The starting design is an 85-residue minibinder set against a DUF202 domain-containing protein from a Myxococcales bacterium.

Target sequence: MSEPAQRAQHLAEQISREEARLRTLTTYSYGVRIFTWMGLILLASAAYVYGGSSSPRLALALAAAGLLGWLTGYFFAPLVAYYRDQTQGHIASAKAQLETMKQEHHG

Starting binder sequence: MIERIIKRVEKRLKEIFSPKKIEKIVERVKERYKRSGIEDPEEIKAEIKREVEEEILMELMELFFEVFVELLKHVVDIAISELLN

In silico complex, binder last:
């Protein structure tokens, strides 16, 4: 099998994988923003319950959930963004290589 | 409840960092490059590293989501319990 045909098949398969990966990372990017805001809302609720209520169990549970949500958003947001940008770069590079191969055939 | 969550987190972490899972990714990438006829070891190594890192990232995010949902269920249980008092 010729090297150009193998490279074209590899690039096409790579683009398909990378686009699926990009969709997943985009969903997760939206998700980490939701986690951050839900975490903040739960932390504010914990403070309200602590200051205005005699329910320390509820306040503690709200604080634990809020901290987890907020930390999840802050910890993972830059990581998701990094891999999303990397995936976009790989897609752009692979498409450029395929376009160059098409121009060589037509020219 | 807390002990159950801790045991579940420990089990999931062992699965996420399992050598079997990493070996599966390595074999999958090696077979993909073998079919394509590309034998550059540095390109193969870079893609393996990338897939392992992304798999671990996604598995960890899913673990945090699972724990978050369990904590929300606990919050609801406590709130209901206080209404019944």
């Amino acid at each position: 099998m010729s090297e150009p045909a193998q490279r074209a098949q590899h690039l096409a398969e790579q683009i398909s994988r990378e686009e699926a990966r990009l969709r997943t990372l985009t969903t997760y990017s939206y998700g980490v923003r939701i986690f951050t805001w839900m975490g903040l809302i739960l932390l504010a609720s914990a403070a309200y319950v602590y200051g205005g209520s005699s329910s320390p169990r509820l306040a503690l549970a709200l604080a634990a959930a809020g901290l987890l949500g907020w930390l999840t958003g802050y910890f993972f947001a830059p990581l998701v963004a990094y891999y999303r940008d990397q995936t976009q770069g790989h897609i752009a590079s692979a498409k450029a290589q395929l376009e160059t191969m098409k121009q060589e055939h037509h020219g | 409840m807390i002990e159950r969550i801790i045991k579940r987190v420990e089990k999931r972490l062992k699965e996420i960092f399992s050598p079997k899972k990493i070996e599966k990714i390595v074999e999958r990438v090696k077979e993909r490059y073998k079919r394509s006829g590309i034998e550059d070891p540095e390109e193969i190594k870079a893609e393996i590293k990338r897939e392992v890192e992304e798999e671990i990232l996604m598995e960890l995010m899913e673990l945090f989501f699972e724990v978050f949902v369990e904590l929300l269920k606990h919050v609801v249980d406590i709130a209901i319990s206080e209404l019944l008092n």

The binder's long third helix makes most of the interface. Its hydrophobic stretch, from Leu57 to Ile78, lies along target helices bearing Tyr28, Phe35, Leu68 and Phe76. Earlier in that helix, Arg50, Glu51 and Glu54 face a charged patch around the target's Glu18 and Arg21, while the second helix and following loop reach the target's His10. All structures and outcomes here are a model's predictions, not laboratory measurements.

## Mutant 1: positions 38 and 47

Swapping Ile38 to Phe in the loop and Glu47 to Gln in the third helix leaves predicted affinity about level. The ring keeps isoleucine's contact with the target's His10 and extends to Gln6 and Arg7. Gln47 removes a negative charge near the target's Glu18 but only grazes Arg21. Neither swap is kept.

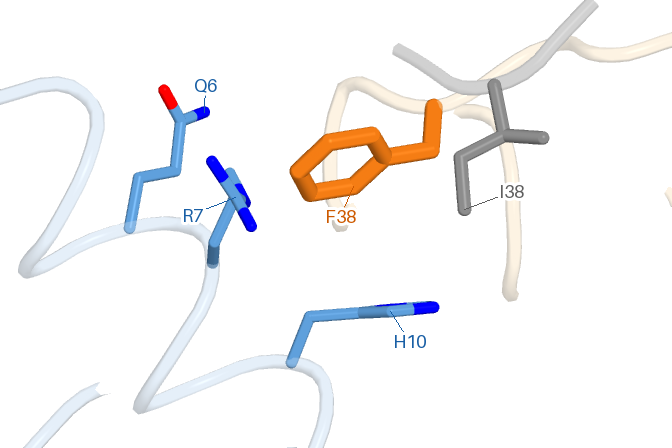
Ile38 to Phe, with the old side chain gray, the new one orange, and the target's Gln6, Arg7 and His10 blue. Only one of the repeated predictions is pictured each time, with dashes for its possible hydrogen bonds; only those that persist from model to model count as bonds in the text.

## Mutant 2: positions 33 and 47

With Tyr33 to Arg in the second helix and Glu47 to Lys, the mutant is a poorer predicted binder. Lys47 turns repulsion from the target's Glu18 into a salt bridge, but Arg33 loses tyrosine's packing against His10. That loss may outweigh the new charge pair.

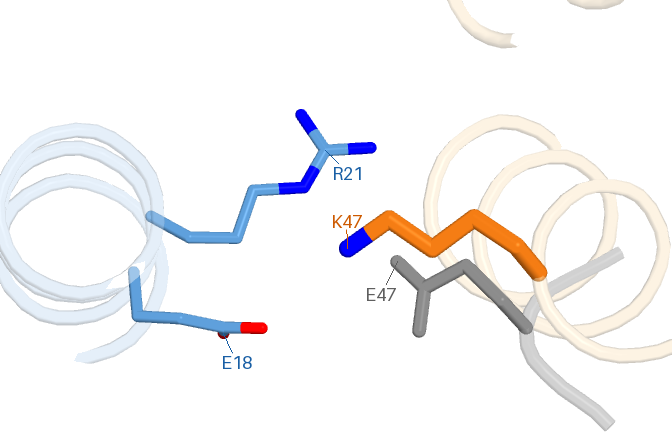
Glu47 to Lys, beside the target's Glu18 and Arg21.

## Mutant 3: positions 35, 50, 58 and 82

Arg35 to Lys, Arg50 to Phe, Met58 to Leu and Glu82 to Asp together have a neutral predicted effect. Phe50 trades a salt bridge to the target's Glu18 and a hydrogen bond to His90 for packing on Arg21, Tyr83, Gln86 and His90. Leu58 retains the target's Tyr28 but releases Thr24 and Leu25. Asp82 preserves the hydrogen bond to the target's Ser55, and Lys35 makes no lasting contact. The starting design remains the incumbent, the best so far.

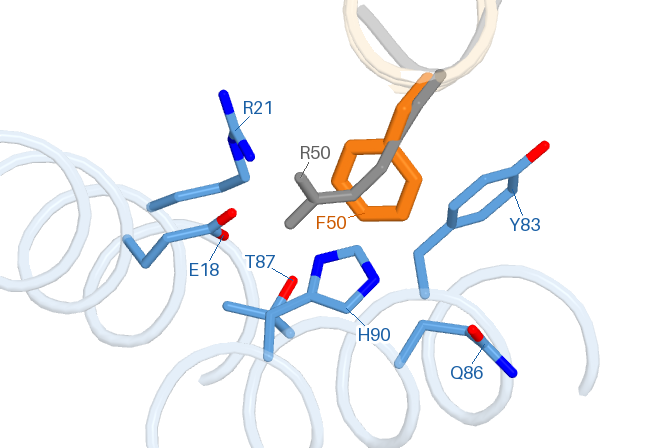
Arg50 to Phe, among the target's Glu18, Arg21, Tyr83, Gln86 and His90.

## Mutant 4: positions 32, 37, 50 and 82

This mutant combines Arg32 to Glu, Gly37 to Tyr, Arg50 to Glu and Glu82 to Tyr, and predicted affinity falls sharply. The model cannot place the binder reliably, so there are no new contacts to read. An acid replacing the partner of the target's Glu18, or a ring replacing a flexible loop glycine, could plausibly contribute.

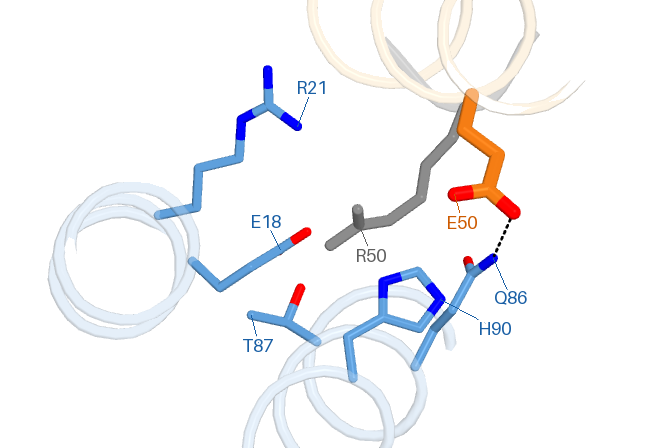
Arg50 to Glu, with the target's Glu18, Arg21 and His90.

## Mutant 5: positions 54 and 74

Glu54 to Arg and His74 to Glu, both in the third helix, are predicted to destabilize the complex. Arg54 gains a salt bridge to the target's Glu18 and a hydrogen bond to Thr87, but puts positive charge beside Arg21, formerly glutamate's partner. That repulsion may be costly. Glu74 loses only a faint touch on the target's Ala61.

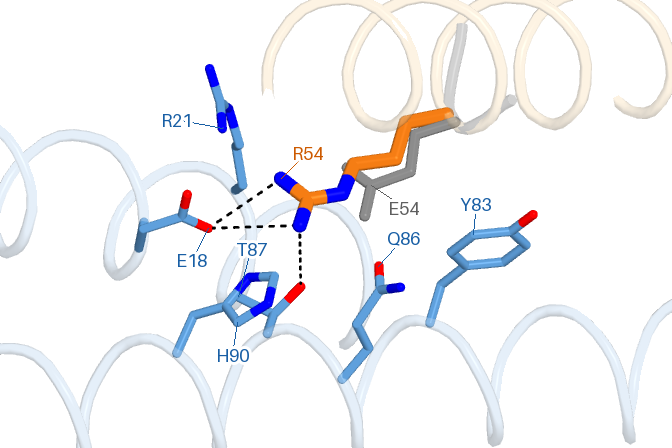
Glu54 to Arg, near the target's Glu18, Arg21, Tyr83 and Thr87.

## Mutant 6: positions 47 and 50

Pairing Glu47 to Gln with Arg50 to Asp has a negative predicted effect. Gln47 merely brushes the target's Arg17. The short aspartate gives up arginine's bonds to the target's Glu18 and His90 with little packing in return, and the binder's Glu51 loses its bridge to Arg21. Since Gln47 was tolerated in mutant 1, Asp50 is the likelier cause.

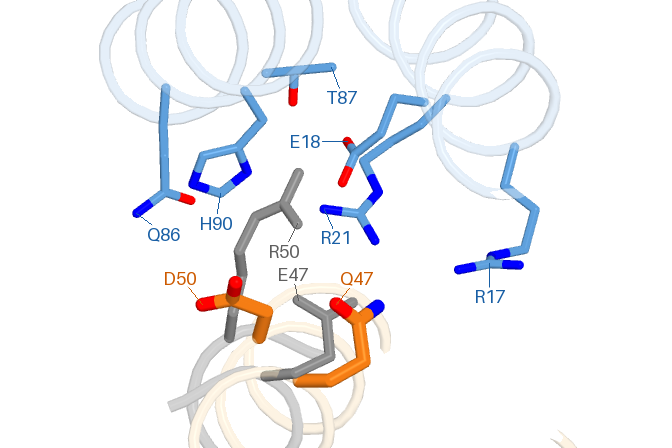
Arg50 to Asp and Glu47 to Gln, facing the target's Arg17, Glu18, Arg21 and His90.

## Mutant 7: positions 32 and 47

Arg32 to Glu with Glu47 to Ile is inferior by the score. Both swaps remove like-charge pairings, with the target's Arg17 and Glu18 respectively, yet neither new residue holds a contact. Arg32 had also packed against Arg17, and the binder's Ser36 and Ile38 now stop packing on His10. Relieving repulsion seems insufficient when packing goes with it.

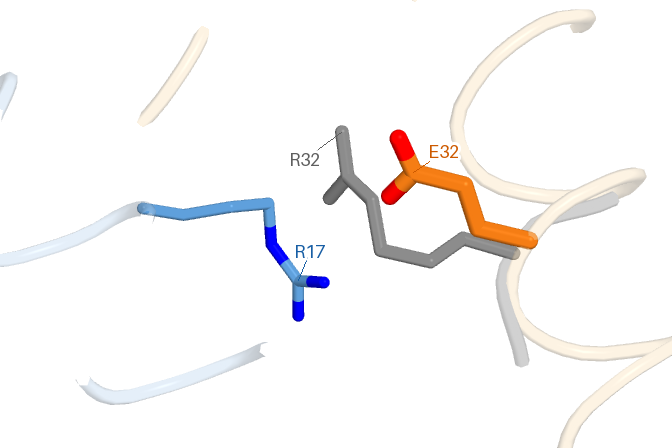
Arg32 to Glu, opposite the target's Arg17.

## Mutant 8: positions 54 and 57

Predicted affinity falls with Glu54 to Pro and Leu57 to Phe. Phe57 keeps leucine's contacts with the target's Phe76, Leu79 and Tyr83 and adds Val80. Pro54 packs on the target's Arg21 and Tyr83, but the salt bridges from binder positions 50, 51 and 54 all vanish. Proline cannot donate a backbone hydrogen bond and may distort this helix.

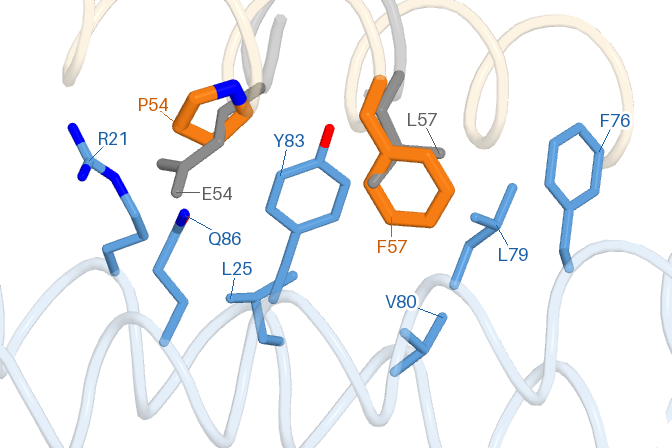
Leu57 to Phe and Glu54 to Pro, against the target's Arg21, Phe76, Leu79, Val80 and Tyr83.

## Mutant 9: positions 32 and 54

Arg32 to His and Glu54 to Asp yield a poorer predicted binder. His32 still packs on the target's Arg17 and now hydrogen-bonds to it. Asp54 keeps the bridge to the target's Arg21, but both it and the binder's Leu57 lose Tyr83. Preserving charge may matter less here than covering that ring.

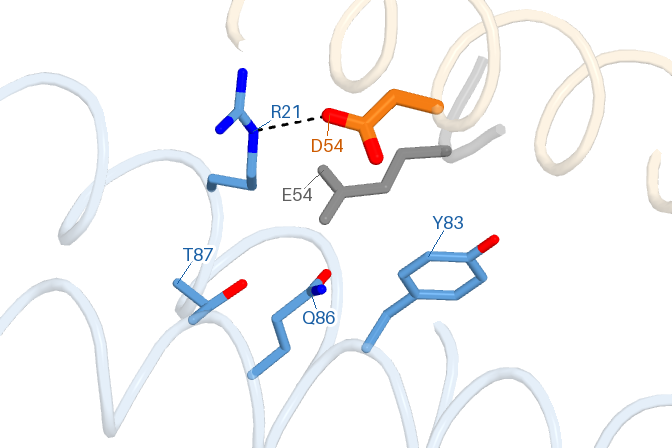
Glu54 to Asp, by the target's Arg21 and Tyr83.

## Mutant 10: positions 54 and 58

Glu54 to Val and Met58 to Leu yield a better predicted binder. Valine gives up the bridge to the target's Arg21 but stays against Tyr83. Leu58 again narrows its contacts to the target's Tyr28, while the binder's Leu57 adds Val80 and Glu62 packs on Tyr28. Leu58 brought no net gain in mutant 3, so a compact hydrophobic residue at 54 may be what helps, though neither swap is tested alone. This mutant becomes the incumbent.

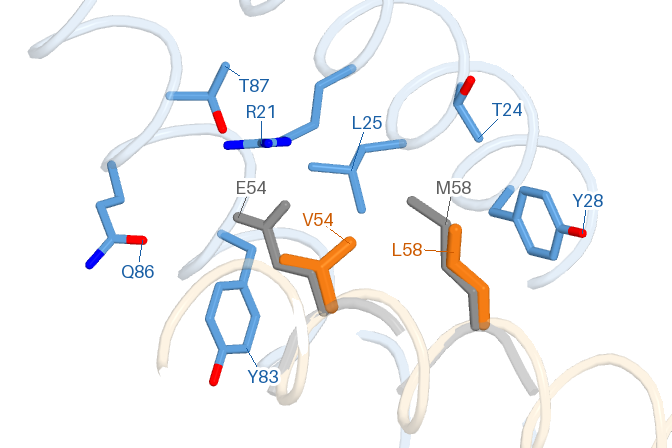
Glu54 to Val and Met58 to Leu, with the target's Arg21, Thr24, Leu25, Tyr28 and Tyr83.

## Mutant 11: positions 35, 36, 50 and 61

Arg35 to Lys, Ser36 to Asn, Arg50 to Phe and Met61 to Ile are predicted to stabilize the complex. Where serine only packed on the target's His10 in the incumbent, asparagine's amide also hydrogen-bonds to His10 and Glu13. Phe50 again replaces polar bonds with broad packing and removes a positive charge beside the target's Arg21. Ile61 keeps the target's Tyr28 and Phe76, exchanging Val80 for Val32. Position 35 still has no stable contact. Credit cannot be divided, and all four swaps join Val54 and Leu58 in the new incumbent.

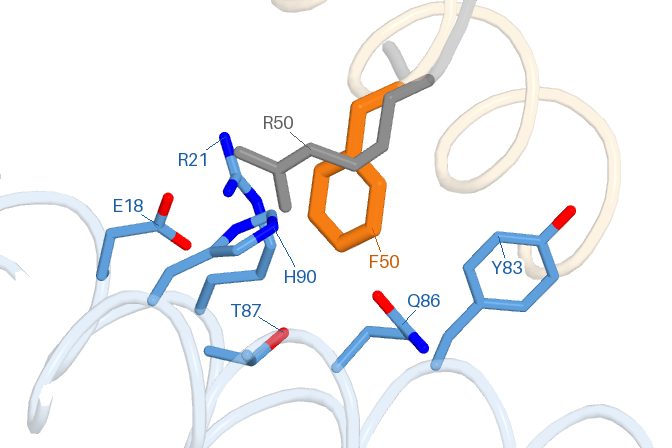
Arg50 to Phe, shown with the target's Glu18, Arg21, Tyr83, Gln86 and His90.

## Mutant 12: positions 51 and 78

Shortening Glu51 to Asp and Ile78 to Val leaves predicted affinity essentially unchanged. Asp51 bridges to the target's Arg21 but no longer to Arg17. Val78, far along the same helix, covers the target's Arg57 and Leu58 as isoleucine did. The incumbent stays.

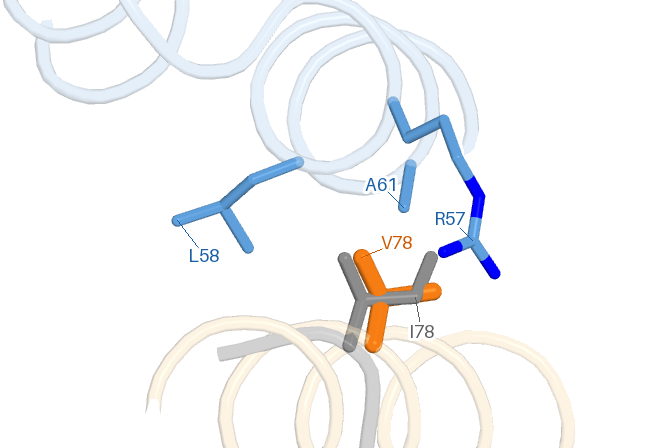
Ile78 to Val, beside the target's Arg57, Leu58 and Ala61.

## Mutant 13: positions 9, 36, 62 and 65

Val9 to Ala, Asn36 to Asp, Glu62 to Asp and Phe65 to Ala tie with the incumbent by the score. Position 9, in the first helix, remains off the interface. Asp36 keeps its hydrogen bond to the target's His10 but now meets Glu13 with like charge. Asp62 still bonds to the target's Tyr28, and even Ala65 touches Phe35, suggesting that a ring is dispensable at 65.

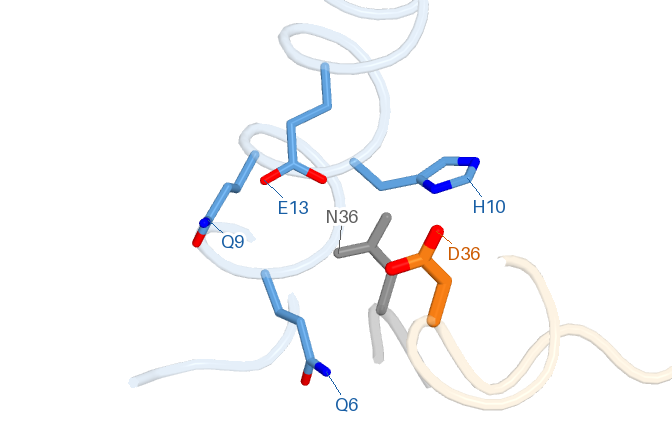
Asn36 to Asp, near the target's His10 and Glu13.

## Mutant 14: positions 32 and 36

The predicted effect of Arg32 to Trp and Asn36 to Thr is neutral. Tryptophan packs on the target's Arg17 without arginine's repulsion, while threonine rests on His10 without asparagine's hydrogen bonds. These changes may cancel, or each may matter little.

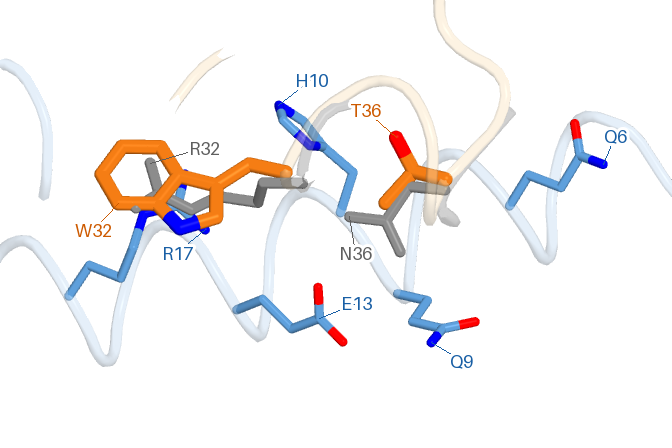
Asn36 to Thr and Arg32 to Trp, facing the target's His10, Glu13 and Arg17.

## Mutant 15: positions 36 and 82

With Asn36 to Pro and Glu82 to Asp, predicted affinity holds steady. Pro36, at the end of the second helix, keeps only the packing on the target's His10, and Asp82 still bonds to Ser55. Asparagine's hydrogen bonds again look optional.

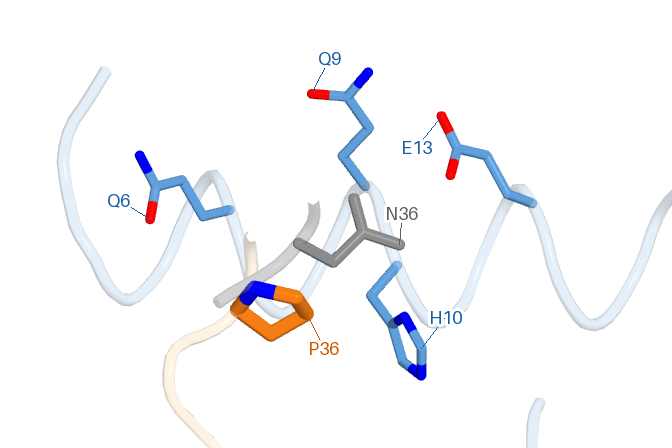
Asn36 to Pro, next to the target's His10 and Glu13.

## Mutant 16: positions 32, 36, 51 and 57

Arg32 to His, Asn36 to Glu, Glu51 to Asp and Leu57 to Ala make a much poorer predicted binder. His32 and Glu36 retain only packing, on the target's Arg17 and His10 respectively, and Asp51 loses its bridge to Arg17. Leu57 had nestled among the target's Phe76, Leu79, Val80 and Tyr83, which alanine scarcely reaches. Since the other positions tolerated swaps in mutants 12 to 15, that hydrophobic gap is the leading suspect.

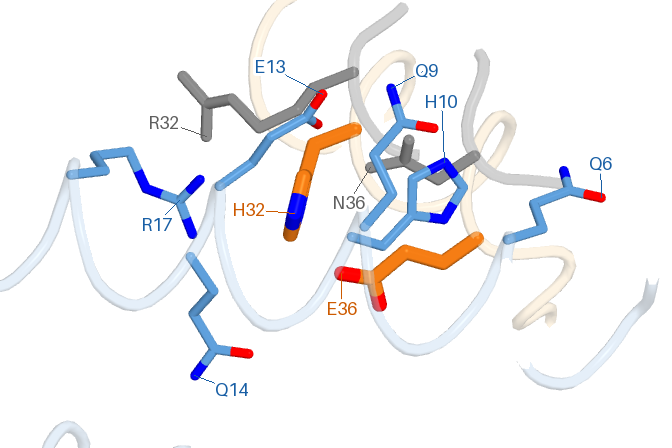
Asn36 to Glu and Arg32 to His, with the target's His10, Glu13 and Arg17.

## Mutant 17: positions 38 and 54

Ile38 to Gln with Val54 to Trp is inferior by the score. Tryptophan keeps valine's contacts with the target's Arg21 and Tyr83 and adds Thr24 and Leu25. Gln38, however, leaves the target's Arg7 and His10, and the binder's Tyr33 and Glu43 lose His10 too. Either the loosened loop or crowding by the large ring could be responsible.

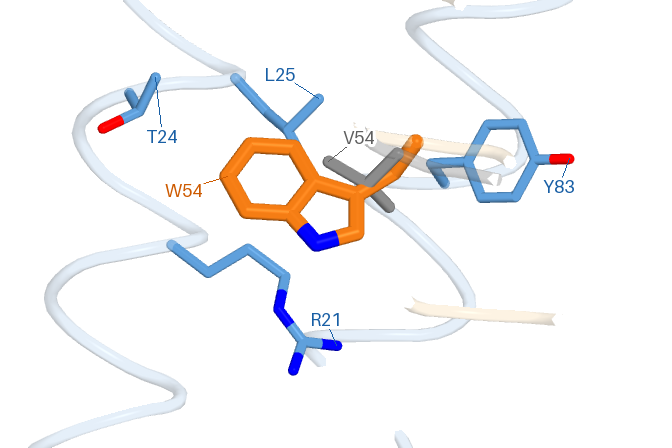
Val54 to Trp, among the target's Arg21, Thr24, Leu25 and Tyr83.

## The resulting design

Mutant 11 is the best overall, a better predicted binder than the start, with a confidently modelled interface. It carries Lys35, Asn36, Phe50, Val54, Leu58 and Ile61.

Final binder sequence: MIERIIKRVEKRLKEIFSPKKIEKIVERVKERYKKNGIEDPEEIKAEIKFEVEVEILLELIELFFEVFVELLKHVVDIAISELLN

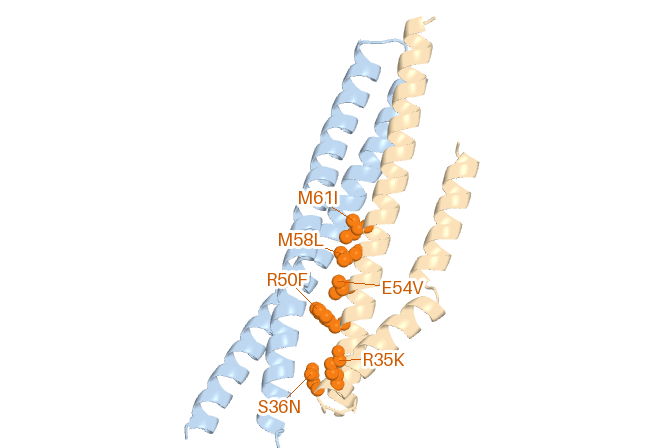
The whole final complex, with the target pale blue, the binder pale orange, and side chains that differ from the start as orange spheres.

## What this target wants

The predictions favor a continuous hydrophobic face on the binder's third helix. Leu57 and Ile61 cover the surface around the target's Phe76, and Leu58 meets Tyr28. Binder residues Phe64, Phe68, Leu71 and Val75 extend that face, though they were never varied.

Near the target's Arg21 and Tyr83, the favored combination is an aromatic ring at binder position 50 and a compact hydrophobic residue at 54, with acids at 47 and 51 pairing with the target's arginines. Around the target's His10, the predictions favor retaining Tyr33 and a hydrophobic residue at 38. Binder positions 36, 62, 65, 78 and 82 accept some variation.

They disfavor acids at 50, alanine at 57, and arginine, aspartate, proline or tryptophan at 54, although each was tested alongside other swaps. Across these mutants, a new salt bridge is no guarantee of predicted gain, while lost packing often accompanies a decline.